# Tuning a minibinder against a Mesorhizobium DUF2285 protein

The target is a DUF2285 domain-containing protein from an unclassified Mesorhizobium, possibly just one domain of it. The site is mostly helical, mixing hydrophobic patches with polar and charged residues.

Target sequence: MEEEAWIDNETPELAEVTPYDVAHFQTYAVLLMSEAMGLDWRKVARAILNIDAERQPERARRAWTSHLARARWLATSGCGQLQSDRLQ

Starting 94-residue binder: MSEEERKAKLKFKLMVGNAGNPKAAIEALGPSKQEVRDIFQEQKKQVLAKFRKRMKKFGDSDEDIKEVLDALDKFFDINMDEAVKLVEEVQAAN

Here is the predicted structure of the unmutated complex.
């Protein structure tokens, strides 16, 4: 059973895949799916990021925005890095 | 590379890289069709269970929960089928 990992307010803006990225791969995958499905970002924050957008709307919006941007980078550039030795 | 490391990389690339280039991961890591199906099915099971719990915790309606989970279920299956087709293509090219 995967424990609920805490979600940072913002992802790292590094050009390399980080341990945080690896630990949150499921989050990134489902964020990309939610974008393709056109889901409301508030529902996404609750379901995918485990943040109550009603109680913490600024935190939820910031986390959603940064993690989605990171997921897009991971899906394109970051996956290429996982095939290299740079993560080892 | 250990088998645990290989499986973790494969899972990451299949789940996150489906919007990018999952074929490269399939070529490099050599999964079977069944291994791909097992990964997608296990990830789907974990995601749907976790999201149902979270949406209930936050008081989302049963209708909203069903909408989100049904959409995710379908999208996981679409992604799985695409990845299985890529395994078949890679195997046929070899």
């Amino acid at each position: 059973m995967e424990e609920e990992a805490w979600i940072d307010n913002e992802t790292p803006e590094l050009a390399e895949v980080t341990p945080y990225d690896v630990a949150h791969f499921q989050t990134y995958a489902v964020l990309l799916m939610s974008e393709a499905m056109g889901l409301d970002w508030r529902k996404v924050a609750r379901a995918i990021l485990n943040i109550d957008a009603e109680r913490q709307p600024e935190r939820a919006r910031r986390a959603w925005t940064s993690h989605l941007a990171r997921a897009r980078w991971l899906a394109t550039s970051g996956c290429g890095q996982l095939q290299s030795d740079r993560l080892q | 590379m250990s088998e645990e490391e290989r499986k973790a990389k494969l899972k990451f690339k299949l789940m996150v890289g489906n919007a990018g280039n999952p074929k490269a991961a399939i070529e490099a890591l050599g999964p079977s069709k069944q291994e791909v199906r097992d990964i997608f099915q296990e990830q789907k099971k974990q995601v749907l269970a976790k999201f149902r719990k979270r949406m209930k915790k936050f008081g989302d309606s049963d209708e909203d929960i069903k909408e989100v989970l049904d959409a995710l279920d379908k999208f996981f299956d679409i992604n799985m089928d695409e990845a299985v087709k890529l395994v078949e293509e890679v195997q046929a090219a070899n």

All structures and outcomes here come from prediction rather than measurement, so real binding may differ. Each design is built on and compared with the best so far, called the reference. Swaps always refer to the binder.

## D60W/F76L

Binder Asp60, in a loop, forms a salt bridge with target Arg46, while Phe76 on helix 4 rests against target Met33. Predicted affinity falls. Trp60 meets target Ala47 and Leu76 keeps its contact, so the lost charge pair is a plausible cause, though neither swap is isolated.

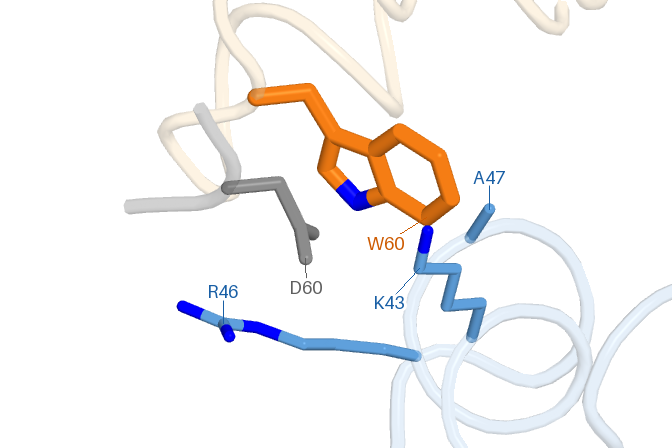
D60W near target Lys43, Arg46 and Ala47, with the old side chain gray, the new orange and target residues blue. Each close-up shows one of several predicted models, with close polar atoms joined by dashes; only those that persist from model to model count as bonds in the text.

## F58E

On binder helix 3, Phe58 lies across target Arg46, Asn50, Ile51 and Asp52. This design ranks far worse. Glutamate holds only Arg46, probably because it cannot replace the ring's broad packing surface.

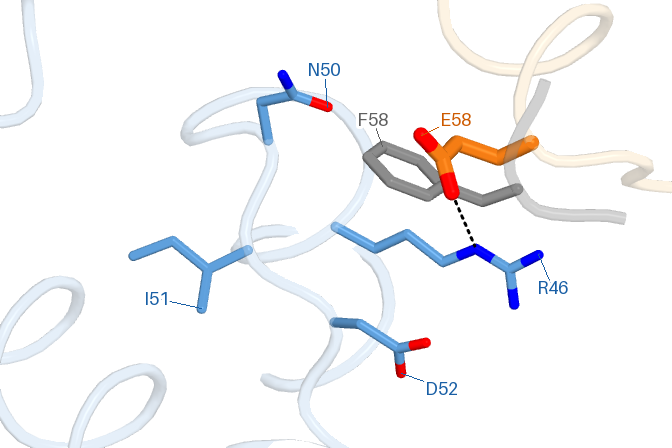
F58E beside target Arg46, Asn50, Ile51 and Asp52.

## N79D

Asn79 on binder helix 4 only grazes target Met33. Predicted affinity holds steady. Aspartate is just as peripheral, which likely explains the indifference.

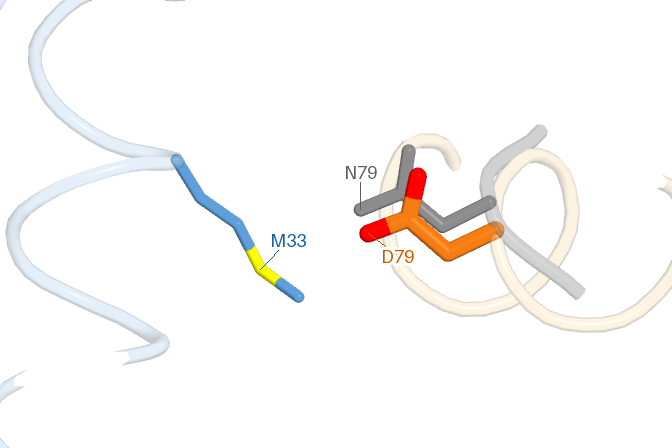
N79D near target Met33.

## F12D/R54V/A71L

Phe12 on binder helix 1 nestles among target Val22, Phe25, Leu74 and Leu82. Binder Arg54 hydrogen-bonds to the backbone of target Ala47 and Ile48, and binder Ala71 touches target Met37. Predicted affinity falls sharply. No reliable pose emerges, so the new contacts are unknown. Burying a charge and removing backbone bonds are both reasonable suspects.

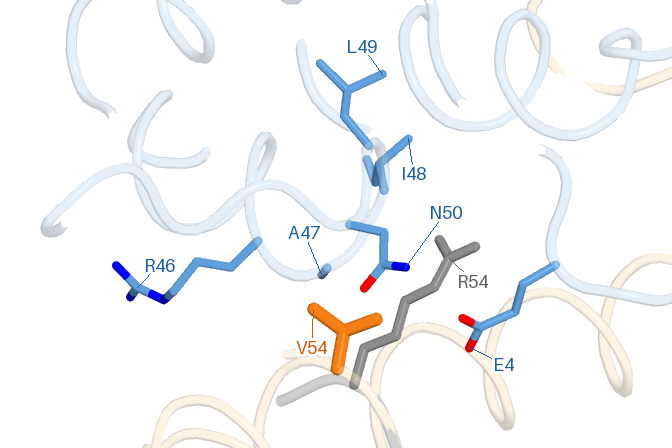
R54V overlaid on the reference pose, near target Arg46, Ala47, Ile48 and Asn50.

## F12Y/F58Y

Both binder rings gain a hydroxyl: Phe12 in its hydrophobic patch, and Phe58 by the target's Asn50 loop. The ranking hardly moves. Tyr12 loses target Leu74 and Leu82, while Tyr58 gives up target Ile51 but hydrogen-bonds to Asn50. Keeping the rings may preserve enough packing.

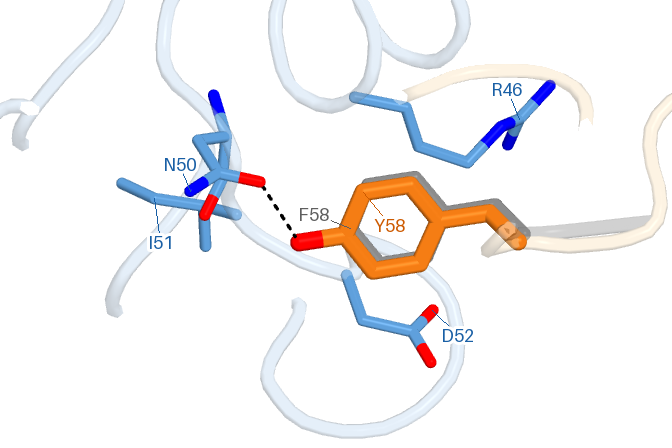
F58Y beside target Arg46, Asn50, Ile51 and Asp52.

## Q43L

Gln43 on binder helix 3 touches target Phe25 and hydrogen-bonds to target Gln26. Predicted affinity is essentially unchanged. Leucine merely brushes Gln26, suggesting that the bond adds little or that new packing elsewhere compensates.

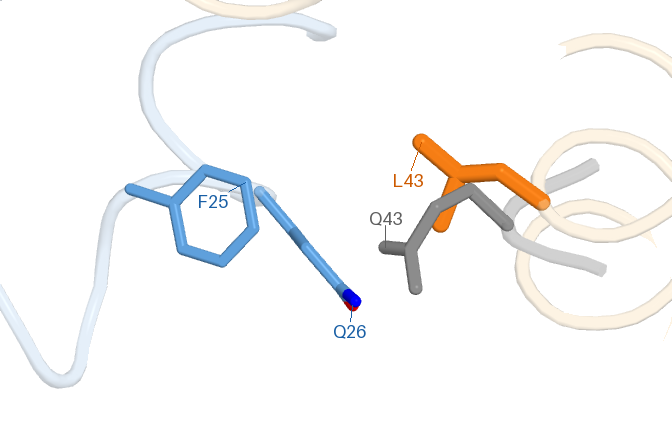
Q43L with target Phe25 and Gln26.

## K13I/G20M/V47A

Lys13 on binder helix 1 bonds to the backbone of target Cys79 and touches Leu82 and Gln83 beside it. Binder Gly20 skims target Ala75, and binder Val47 meets target Gln26 and Val30. Predicted affinity rises sharply, making this the reference.

Ile13 sits against target Leu82, Met20 covers target Ala75 and Thr76, and binder Ala47 retains only Gln26. Added hydrophobic packing could explain the gain, but no single swap can claim it.

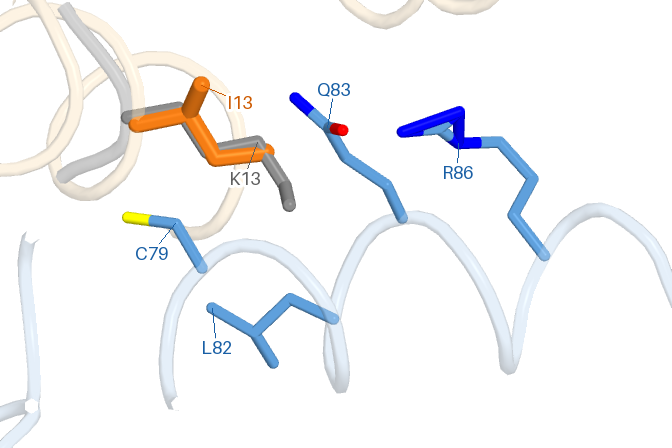
K13I among target Cys79, Leu82, Gln83 and Arg86.

## D60E/E67D/F76Y

Binder Asp60 and Glu67 pair with target Arg46 and Lys43 respectively, while binder Phe76 contacts target Val30 and Met33. The result ranks far worse. Glu60 keeps its salt bridge, but the shorter Asp67 loses its partner and Tyr76 loses Val30. Reduced reach, a hydroxyl in a nonpolar patch, or both may be responsible.

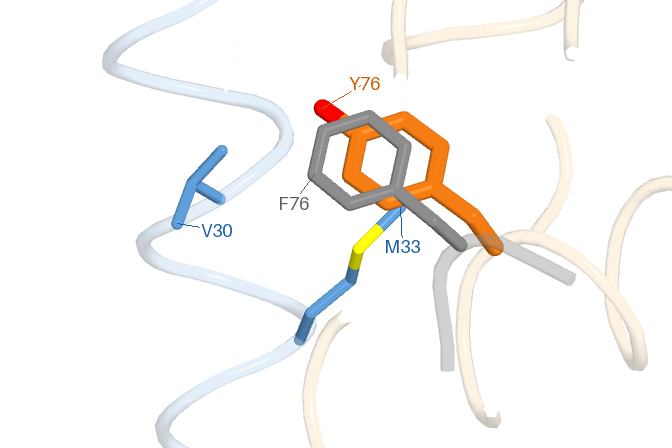
F76Y beside target Val30 and Met33.

## R54A

From binder helix 3, Arg54 bonds to the backbone of target Ala47 and Ile48 and leans on target Asn50. Predicted affinity falls steeply. Alanine only touches target Ala47. Arginine probably matters because it can reach and donate hydrogen bonds to carbonyls at the end of this target helix.

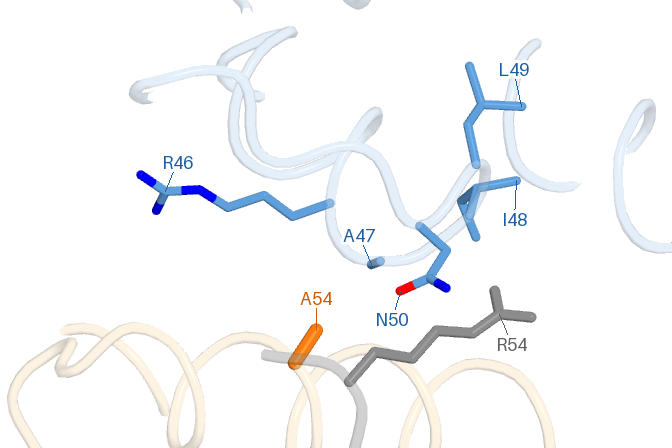
R54A facing target Arg46 through Asn50.

## F51H

Phe51, also on binder helix 3, sits against target Val30, Ala47 and Ile48. The swap ranks worse. Histidine adds a bond to the backbone of target Ala47 but loses Val30, suggesting that this nonpolar patch prefers the larger, greasier ring.

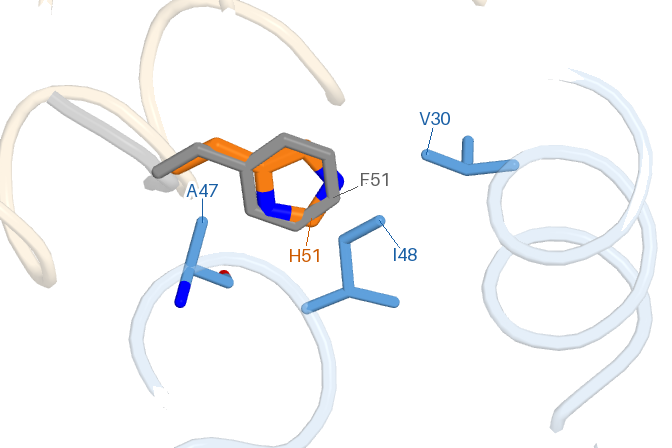
F51H with target Val30, Ala47 and Ile48.

## P22I

Pro22 on binder helix 2 makes only glancing contact with target Gln83. Predicted affinity rises, and this becomes the reference. Ile22 has no stable target contact, so the effect looks indirect. Replacing proline may let the nearby backbone settle differently, as binder Ile13 now reaches target Cys79 and Gln83.

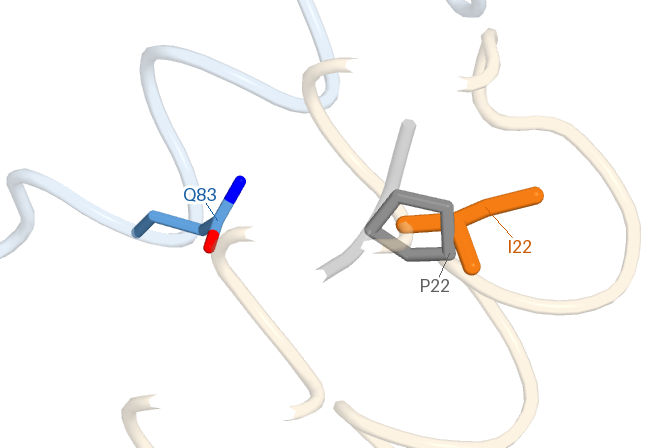
P22I near target Gln83.

## I13V/A71T

Binder Ile13 touches target Cys79 and Gln83, and Ala71 on binder helix 4 touches target Met37 and Leu39. This design ranks level with the reference. Val13 keeps Cys79 and Thr71 keeps both partners, so modest size changes seem tolerated.

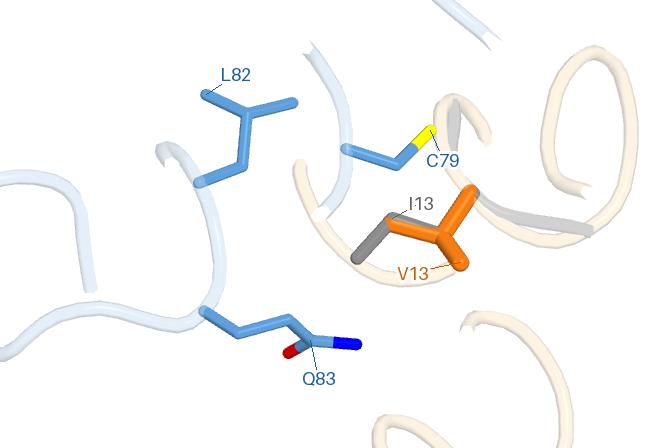
I13V beside target Cys79, Leu82 and Gln83.

## N18R/F76L

The binder's loop residue Asn18 shares a backbone-to-backbone hydrogen bond with target Ala75, while its Phe76 meets target Val30 and Met33. Predicted affinity stays about the same. Arg18 now packs against that alanine, and Leu76 retains Met33. Leucine appears adequate here, which points toward D60W as the problem in D60W/F76L.

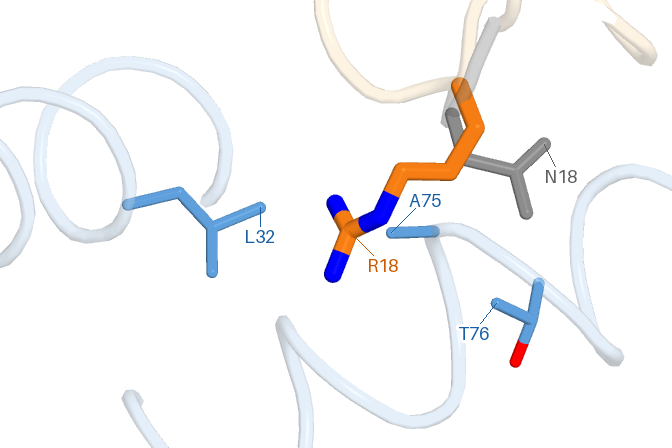
N18R near target Leu32, Ala75 and Thr76.

## F12Y/N21W/F58R

Binder Phe12 and Phe58 cover the patches around target Phe25 and Asn50. Asn21 on binder helix 2 hydrogen-bonds to target Gln83 and the backbone of target Ala75, Thr76 and Gly80. The combination ranks far worse.

Tyr12 packs less widely, Trp21 trades most of those bonds for packing, and Arg58 puts positive charge beside target Arg46. Since F12Y was tolerated alongside F58Y, the lost bonds and charge repulsion are likelier causes.

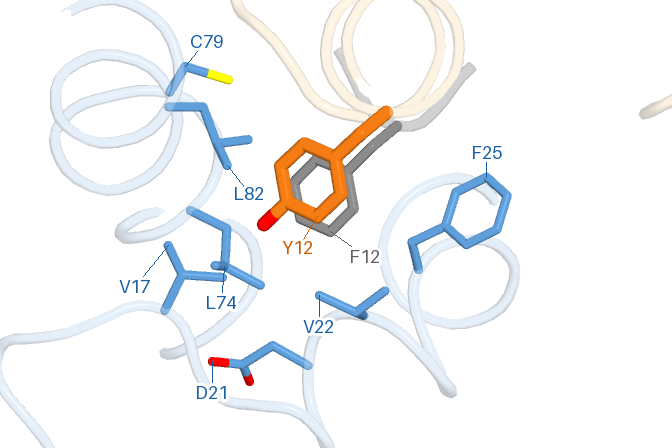
F12Y among target Val22, Phe25, Leu74, Cys79 and Leu82.

## K9I/F75A

Lys9 on binder helix 1 bonds to the backbone of target Leu82, and Phe75 on helix 4 covers target Met33, Ala36 and Met37. The pair ranks better and is carried forward as the reference. Ile9 lies against target Arg86 and Leu87, binder Glu5 gains a salt bridge to that arginine, and binder Ala75 still touches both methionines. A closer fit along helix 1 may be the benefit, though the swaps are not separated.

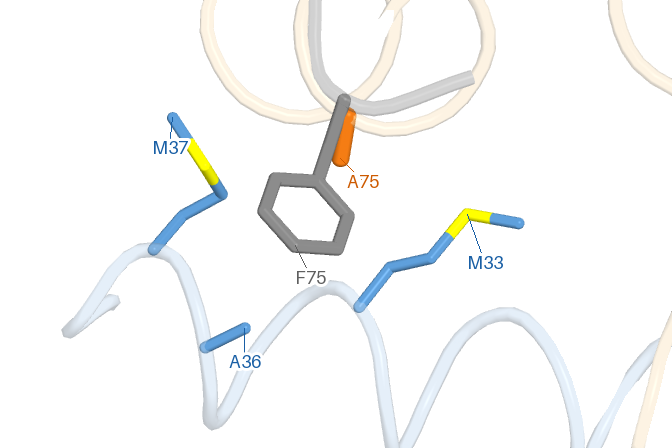
F75A with target Met33, Ala36 and Met37.

## G17D/A25L

The binder's loop residue Gly17 brushes target Ala75 and Cys79, and its Ala25 on helix 2 brushes target Gln83 and Leu87. Predicted affinity falls. Asp17 presses on Cys79, Leu25 remains marginal, and binder Asn21 loses its bonds to target Ala75 and Thr76. Extra bulk at either position may displace that network.

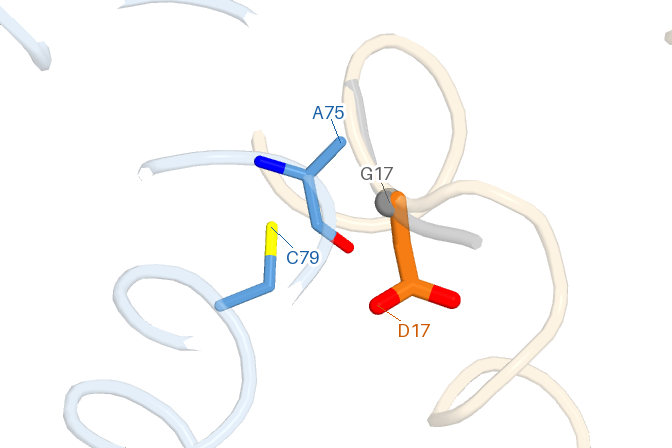
G17D beside target Ala75 and Cys79.

## D60E

Binder Asp60 both packs and pairs with target Arg46. There is no real change in rank. Glutamate keeps both interactions, so charge seems to matter more than length. The loss with D60E/E67D/F76Y therefore probably comes from its other swaps.

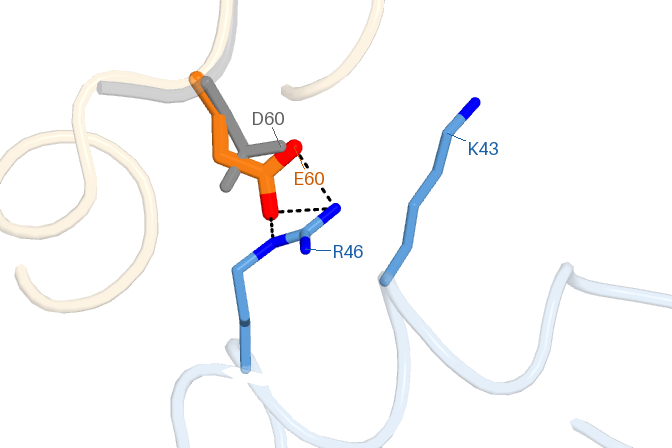
D60E near target Lys43 and Arg46.

## E5P/M15V/A25L

On binder helix 1, Glu5 pairs with target Arg86 and Met15 touches target Phe25, while binder Ala25 lies at the interface's edge. This design ranks worse. Val15 gains neighbors and Leu25 adds none, but Pro5 loses the salt bridge and binder Ile13 and Val16 shed contacts. Proline may disturb the helix, although A25L has now appeared in two declines.

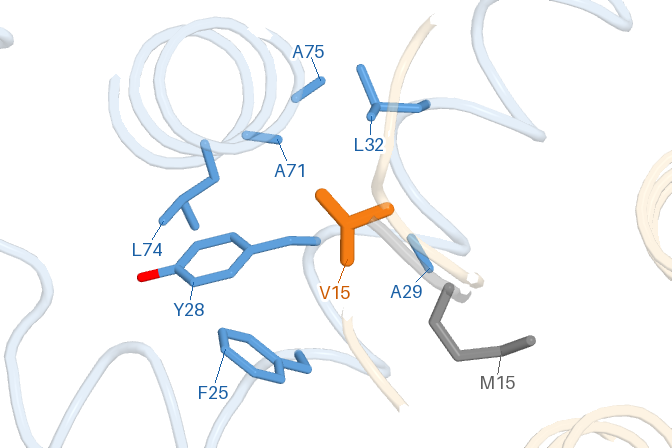
M15V among target Phe25, Tyr28, Ala29, Leu74 and Ala75.

## A25V/Q43E/D64E

Binder Ala25 grazes target Gln83 and Leu87, binder Gln43 contacts target Phe25 and Gln26, and binder Asp64 pairs with target Lys43. Predicted affinity stays level. Val25's backbone bonds to Gln83, Glu43 keeps its contacts, and Glu64 touches Lys43 without the salt bridge. Small gains and losses may cancel.

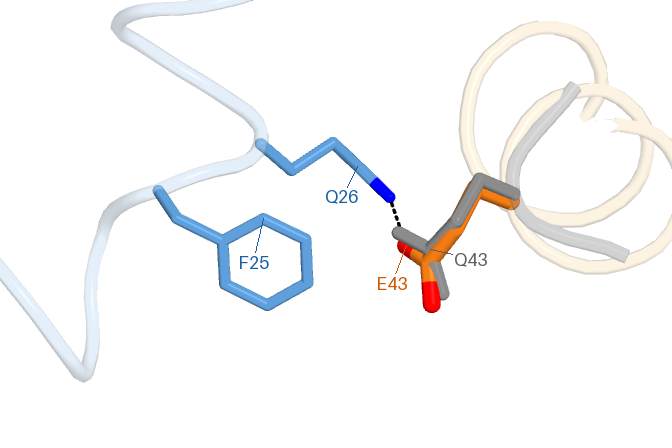
Q43E with target Phe25 and Gln26.

## The best design and what the target wants

The best design carries K9I/K13I/G20M/P22I/V47A/F75A. It ranks far better than the start and has a confidently predicted interface.

Final sequence: MSEEERKAILKFILMVGNAMNIKAAIEALGPSKQEVRDIFQEQKKQALAKFRKRMKKFGDSDEDIKEVLDALDKAFDINMDEAVKLVEEVQAAN

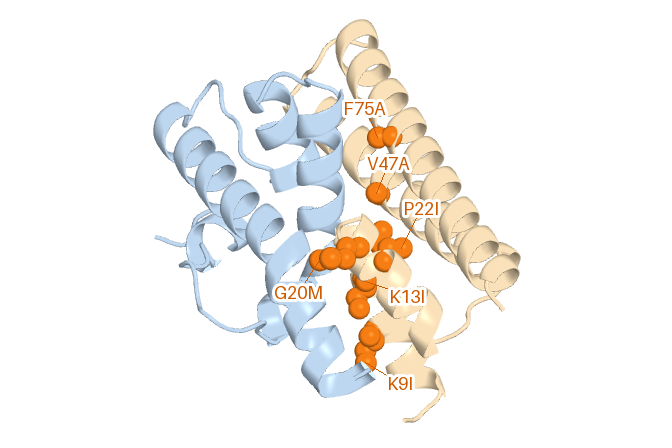
The final complex, with the target pale blue, the binder pale orange and side chains changed from the start as orange spheres.

The clearest predicted preferences are on binder helix 3: a hydrophobic ring at 51, arginine at 54 to bond with the target backbone, and an aromatic ring at 58. Just beyond, either acid at 60 suits target Arg46.

On the other side, the predictions favor isoleucine over proline at binder position 22. Grouped swaps also suggest nonpolar residues at 9, 13 and 20, an aromatic at 12, the hydrogen bonds of Asn21, and glutamates at 5 and 67. Position 76 appears to suit a nonpolar side chain, 75 needs no ring, and 43 and 79 tolerate the swaps tried.

The predictions argue against histidine at 51, truncating Arg54, or a charge at 58. Less certainly, they disfavor aspartate at 12 or 17, proline at 5, tryptophan at 21 or 60, leucine at 25 and tyrosine at 76.